Student: The target is a thymidylate kinase-like domain-containing protein from Micrococcaceae, with this sequence: MITTEITQRPVHHPKALRFSGTLIVLGIDGSGKSTAVAALVHALKQEDVLAQRVANPAARKWLNHRVANSRFEISRATQDGIESIFRLFNVARNTIKASLFSGVTVMDRHVACQLALRQVRGLPQGRFFLWLALACAKDADVVVLDVGADTAYSRIQQRGEDTETKEFLEASRNAYLEMAARHKWTVISSAQRVDGVVDELLAVLDK

The starting binder is a nanobody, numbered sequentially along its chain: EVQLVESGGGLVQAGGSLRLSCVASGITLSNRVMAWYRQPPGNERDWVATIIDGKTSYADSVKGRFTVSRDNAKNTLYLQMNSLEPEDTATYYCWDLYLNIWGQGTLVTVSS

In silico complex, binder last:
Amino acid sequence: MITTEITQRPVHHPKALRFSGTLIVLGIDGSGKSTAVAALVHALKQEDVLAQRVANPAARKWLNHRVANSRFEISRATQDGIESIFRLFNVARNTIKASLFSGVTVMDRHVACQLALRQVRGLPQGRFFLWLALACAKDADVVVLDVGADTAYSRIQQRGEDTETKEFLEASRNAYLEMAARHKWTVISSAQRVDGVVDELLAVLDK
Amino acid sequence: EVQLVESGGGLVQAGGSLRLSCVASGITLSNRVMAWYRQPPGNERDWVATIIDGKTSYADSVKGRFTVSRDNAKNTLYLQMNSLEPEDTATYYCWDLYLNIWGQGTLVTVSS
């Protein structure tokens, strides 16, 4: 049996792979966020870095289906209020969990997702809610995974997961990119292979 | 090598107008997410405006007075500043979100 020698190792700096902290990953549906986060956590664990993934849902899709199947109309502001409560509860819980964790915490979504949704719905951002979103993210690295709305739509259709319109995806994409520009958050293209996305996410952690 | 070069700054009287330019080399500016920032003397950089494809957004302090535009043929991003106030005195920078690169800045001084 002839053994093929592999002499190249992954290019990872040991000090960066033992770092602790919080990474917040944002992006529209269909941006590959879940895949990239799962792959990142896997890569960290392969390098003996403690890592966990937590999610901060607002139950938006569940609530949308309940409203769509109901004879009662719920205003956009009421729906946003319900979603905001769910989001804030989960973020508060996961912020505490991250503060008690000695490794890397990767957060799938955050309060900023509700700010993006408010913009798409034409609702006021709210000065207190904006302050809270920024305060909760202050000590974290924030990344937006970006892909064109047409590509995101195609990915969702292939998976059969959602009924989001291209217009909603485009508006949501613009909201995330505007926030990233305003708050100097890192933007990473997810139009590339997932291992390329993971390499860029690792670079954000390897500061 | 990718570079962003700002120009068009200078001294202007309050109420006046200036047009800043940001010329890119090594990249094509069309369809990129670009932003203008400003750094007042002794302060941190503040966001001024963003352009995403053709969509623009502005900080409240400059809304209605400043306009961002892009000339793809000249590979140049513009910031048209009208009704300038002394509070607009700052070094202005253009910024590319994806590459996280900045230009060298151009100083704008608004005298009262």

Tutor: Every structure and binding outcome here is a computational prediction, and none comes from an assay.

Student: Following D53K, how does the binder compare with the starting design?

Tutor: It is predicted to bind better. In the binder's CDR2 loop, D53 forms a salt bridge with the target's R173, whereas K53 pairs with the target's E170. The new pairing may be worth more, even though K53 lies near the like charge of R173 and the binder's Y98 loses touch with the target's S189. This design becomes the running best.

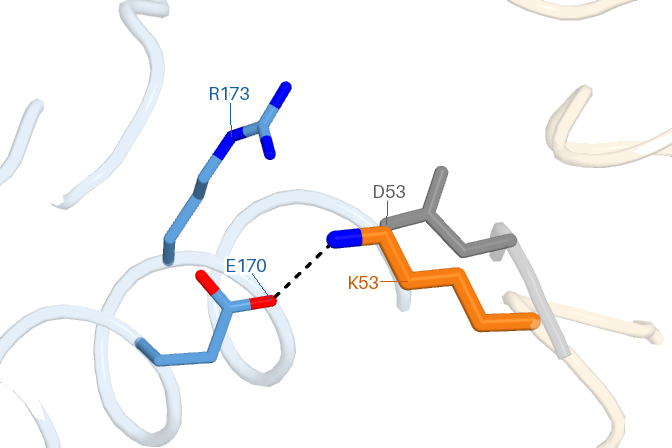
D53K beside the target's E170 and R173, with the old side chain gray, the new one orange and target residues blue. Throughout, dashed lines are the polar contacts of just the one model drawn; the description keeps to bonds found in a majority of the models.

Student: With T50R/Y98H, would the binder hold on more firmly?

Tutor: No, far less firmly, the predictions say. T50 in CDR2 rests on the target's A181, while Y98 in CDR3 hydrogen-bonds to the target's D146 and lies against V187. Arginine may crowd the first spot and histidine may fall short at the second, but no reliable pose emerges and neither swap can be singled out.

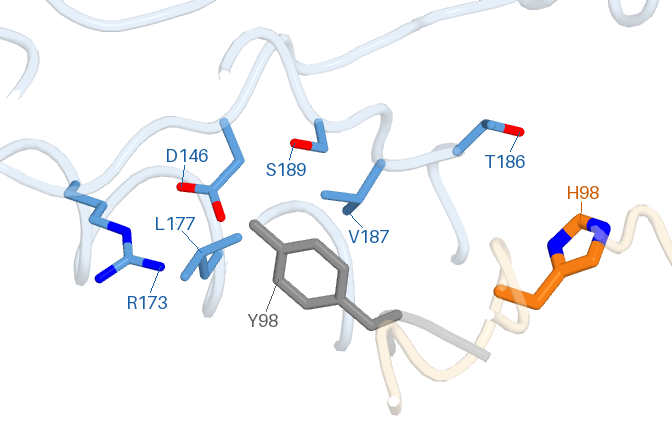
Y98H with the target's D146, V187 and S189.

Student: Would you expect I52F/Y98F to help it engage the target?

Tutor: No, it should hinder engagement severely. I52 in CDR2 sits against the target's helical residues N174, L177 and E178, where a ring could be too bulky. F98 lacks the hydroxyl that can bond to D146. Either might matter, and the binder's placement is too uncertain to say which.

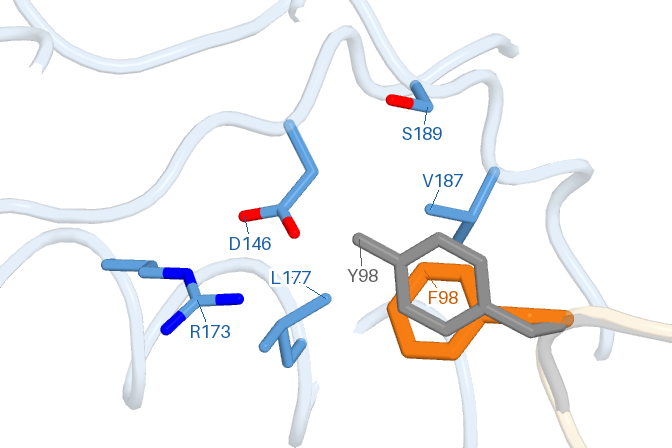
Y98F overlaid on the earlier pose, near the target's D146 and V187.

Student: Does K53W/Y98K improve affinity?

Tutor: No, predicted affinity drops sharply, with no dependable pose. Tryptophan cannot keep the salt bridge to E170. Lysine could in principle pair with D146, but it has no ring to lay against V187. Both swaps are dropped.

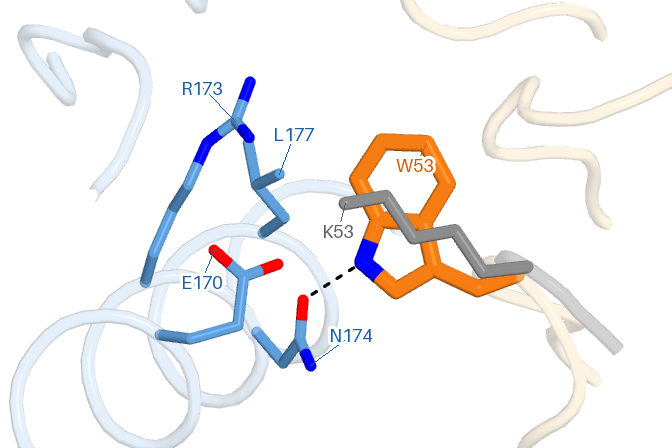
K53W near the target's E170, R173 and N174.

Student: After I52V/S57T, how does binding compare with the running best?

Tutor: It is predicted to be better. The smaller V52 keeps N174 and E178 but loses L177. T57, also in CDR2, touches and hydrogen-bonds to E178 just as serine does, and the binder's T50 now reaches E178 too. The loop may settle more snugly on the helix, though the credit belongs to the pair. Both swaps join K53 in the running best.

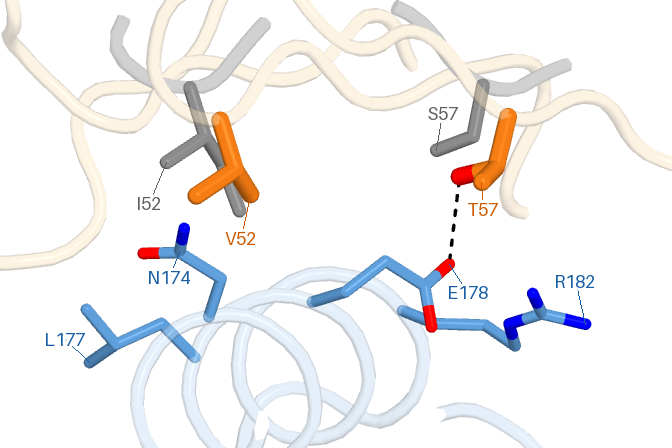
I52V/S57T with the target's N174, L177 and E178.

Student: Would L97H/Y98F give a firmer hold?

Tutor: No, the modelled hold is far weaker. L97 in CDR3 fills a nonpolar patch formed by the target's L177, A180, A181 and V187. A polar histidine probably suits that poorly, and F98 again gives up the hydroxyl. Without a trustworthy pose, these remain inferences.

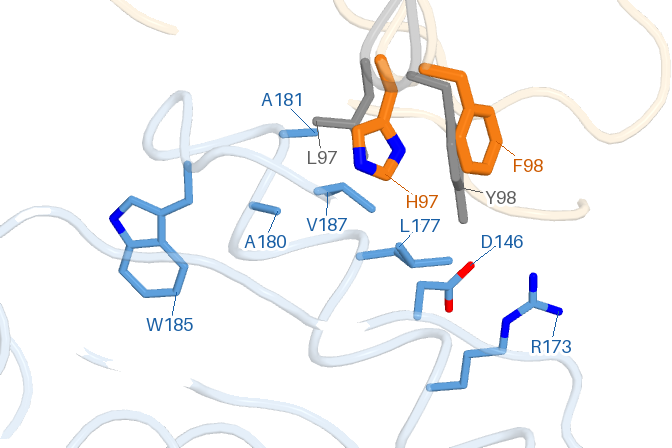
L97H/Y98F overlaid on the earlier pose, near the target's D146, A180, A181 and V187.

Student: Should Y98N help engagement?

Tutor: No, it is expected to hurt badly, and here a single swap is responsible. Asparagine can donate hydrogen bonds, but it is probably too short to reach D146 and cover V187 as tyrosine does. The binder finds no convincing placement.

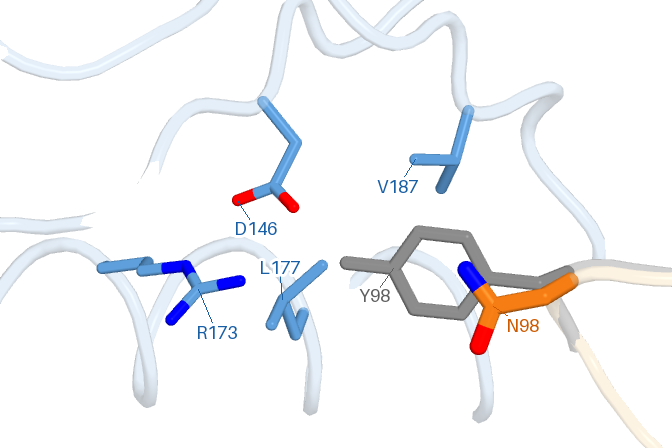
Y98N overlaid on the earlier pose, near the target's D146 and V187.

Student: Can you tell me whether T50R/V52Q raises affinity?

Tutor: Computed affinity falls a long way. T50 lies against E178 and A181, and V52 against N174 and E178. Arginine might seem a natural partner for E178, but two longer side chains may not fit so close to the helix. The resulting pose is too uncertain to confirm that.

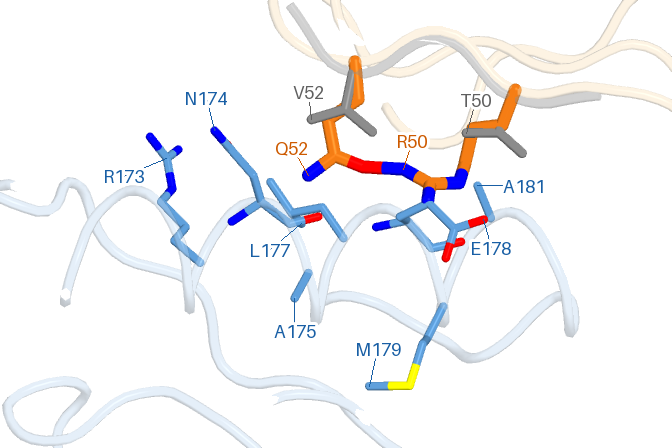
T50R/V52Q overlaid on the earlier pose, near the target's N174, E178 and A181.

Student: How does L97F compare with the running best?

Tutor: It is predicted to bind far worse, with no credible pose. Phenylalanine is hydrophobic like leucine, so that property alone is not enough. The patch around A180, A181 and V187 probably cannot accommodate a broad, rigid ring.

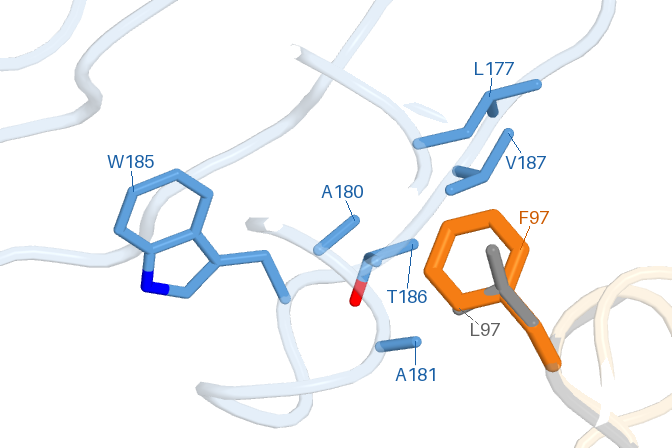
L97F overlaid on the earlier pose, near the target's A180, A181 and V187.

Student: Would the binder grip more tightly with A35P/T50S?

Tutor: No, its predicted grip is much looser, and its position is unresolved. A35 in CDR1 only grazes the target's A181, but proline could disturb the binder's own backbone. S50 loses a methyl group where threonine meets E178 and A181. The two effects cannot be separated.

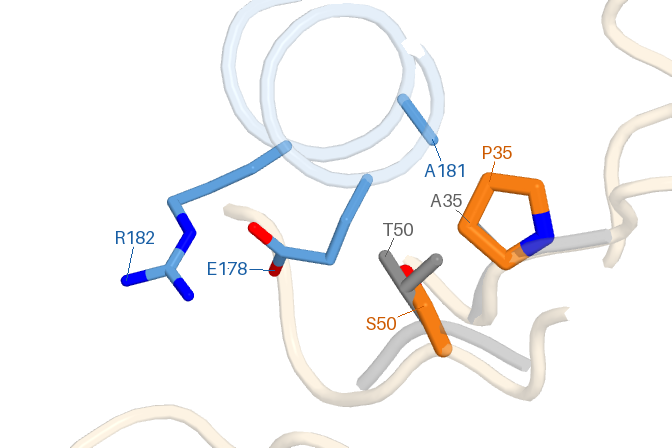
A35P/T50S overlaid on the earlier pose, near the target's E178 and A181.

Student: Do you expect V33M to aid engagement?

Tutor: No, it should set engagement back considerably. V33 in CDR1 makes a compact hydrophobic contact with the target's L177. Methionine is longer and more flexible and may hold the surfaces apart, although there is no reliable pose to show it.

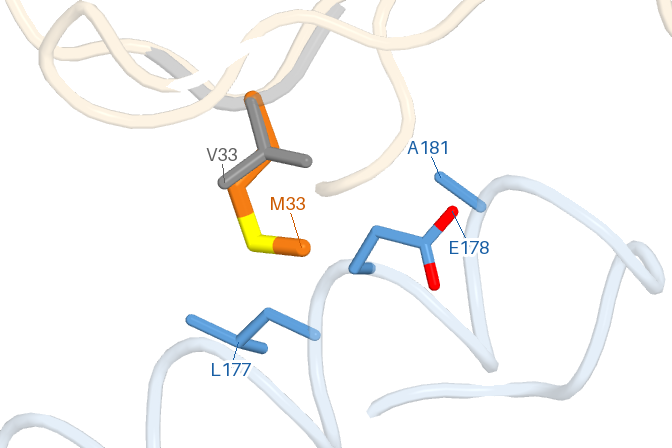
V33M overlaid on the earlier pose, near the target's L177, E178 and A181.

Student: Does affinity improve with L97A?

Tutor: No, predicted affinity drops steeply. A97 still touches V187 and adds a backbone hydrogen bond to it, but loses L177, A180 and A181. Elsewhere, the binder's V33, Y37 and K55 gain contacts with A181, the K184 backbone and E178, respectively. Meanwhile T50 leaves E178, V52 leaves N174, and T57 loses its hydrogen bond to E178. Alanine seems to underfill the patch and let the interface shift, which the new contacts apparently cannot offset.

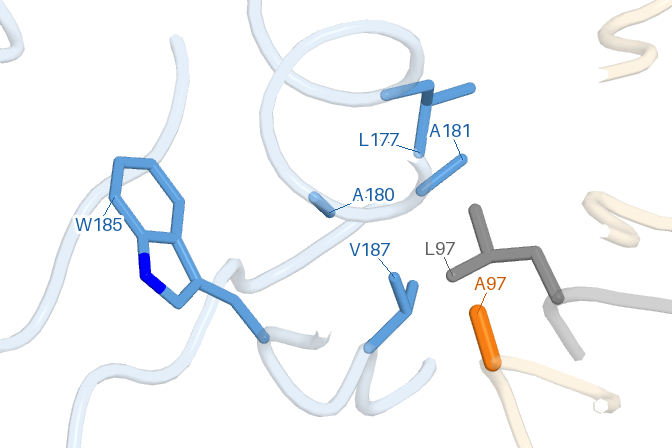
L97A with the target's L177, A180, A181 and V187.

Student: Following A35V/Y98F, where does binding stand against the running best?

Tutor: Far below it in the predictions, with no settled pose. Valine adds bulk near A181, and F98 cannot hydrogen-bond to D146. Every design so far with Y98F fares badly, which points to the hydroxyl, but each also carries another swap.

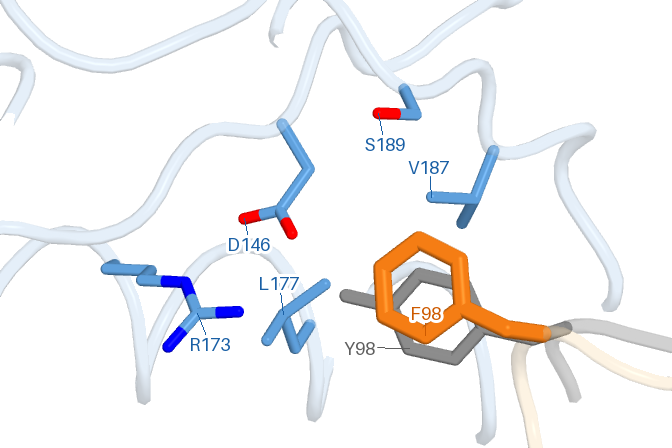
Y98F with the target's D146, V187 and S189.

Student: Would Y98T make the binder hold more firmly?

Tutor: No, it is modelled as holding far less firmly, and its placement is doubtful. Threonine has a hydroxyl, but close to the backbone. Tyrosine presents its own at the far end of a ring, so reaching D146 probably matters as much as having the group.

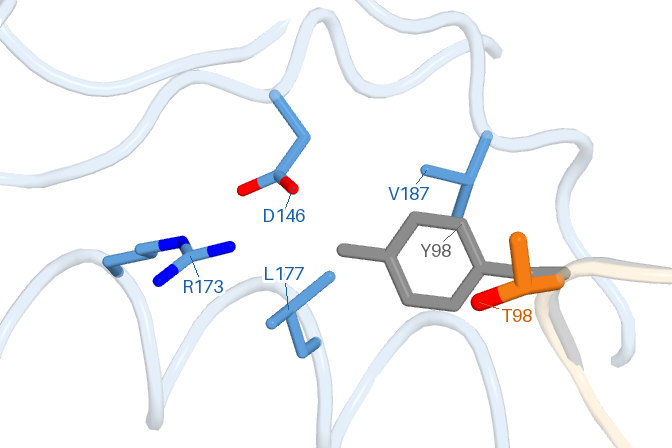
Y98T overlaid on the earlier pose, near the target's D146 and V187.

Student: Would you expect Y98W to help?

Tutor: No, it should be a major hindrance, and no clear pose emerges. Tryptophan offers both an aromatic surface and a hydrogen-bond donor, but it is wider and its donor points differently. Meeting D146 and V187 together seems to take tyrosine's particular shape.

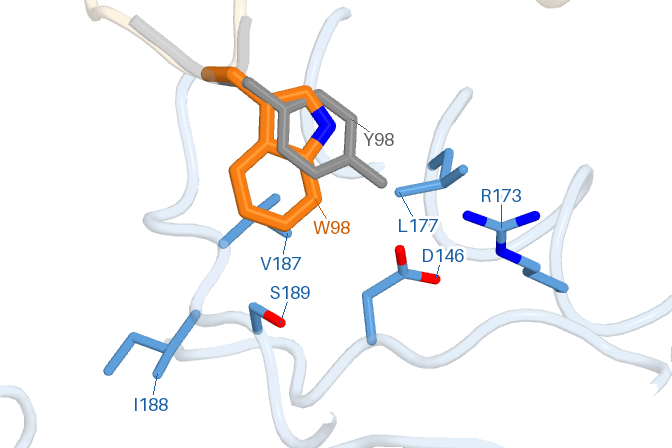
Y98W with the target's D146, V187 and S189.

Student: Is affinity any higher with K53S/L97V?

Tutor: Yes, predicted affinity improves. S53 trades the E170 salt bridge for a hydrogen bond to N174 and removes the positive charge near R173. V97 gives up L177 and A180 but keeps V187 and, unlike alanine, A181. The binder's Y98 also regains close contact with D146 and S189. Less repulsion or a better-seated CDR3 could explain the gain, but neither swap is tested alone. Both are kept.

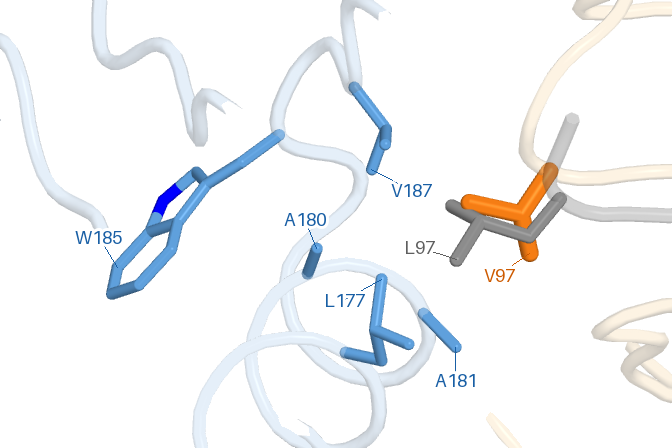
L97V with the target's L177, A180, A181 and V187.

Student: Which design is best overall?

Tutor: That last one, which carries I52V/D53S/S57T/L97V relative to the start. It is predicted to bind far better than the starting design, with a confidently modelled interface. Its sequence is: EVQLVESGGGLVQAGGSLRLSCVASGITLSNRVMAWYRQPPGNERDWVATIVSGKTTYADSVKGRFTVSRDNAKNTLYLQMNSLEPEDTATYYCWDVYLNIWGQGTLVTVSS

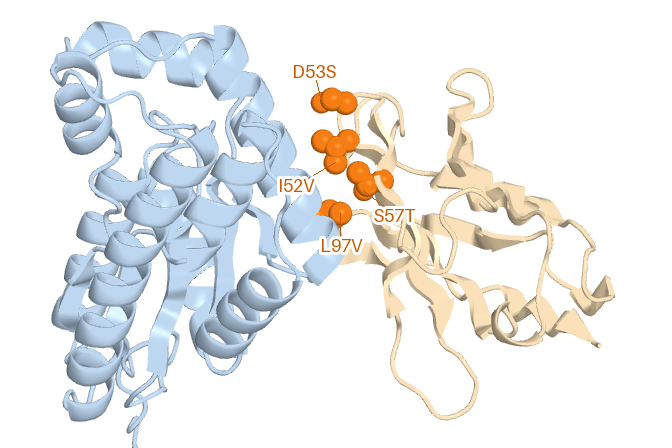
The whole final complex, with the target pale blue, the binder pale orange and side chains that differ from the start as orange spheres.

Student: What does this target want from a binder?

Tutor: The predictions favor a close fit along its helix around N174 to R182 and the neighboring strands. In CDR3, they favor tyrosine at 98, bonding to D146 and lying against V187 and S189, and a branched aliphatic residue at 97, covering A181 and V187.

Along the helix, they favor compact side chains: the binder's V33 against L177, T50 against E178 and A181, and V52 against N174, L177 and E178. Small hydroxyl-bearing residues supply hydrogen bonds, S53 to N174 and T57 to E178, and a charge at 53 appears unnecessary.

Other contacts come from residues that are never swapped, so their importance is untested. The binder's Y37 bonds to the backbone of A181 and R182, and W47 rests on R182. Y37, W95 and W102 flank the target's K184, and the binder's D60 forms a salt bridge with R127.

The predictions argue against replacing Y98, putting a ring or an alanine at 97, or lengthening 33. Larger residues at 50 and 52 and swaps at 35 also look risky, though that evidence comes only from paired swaps.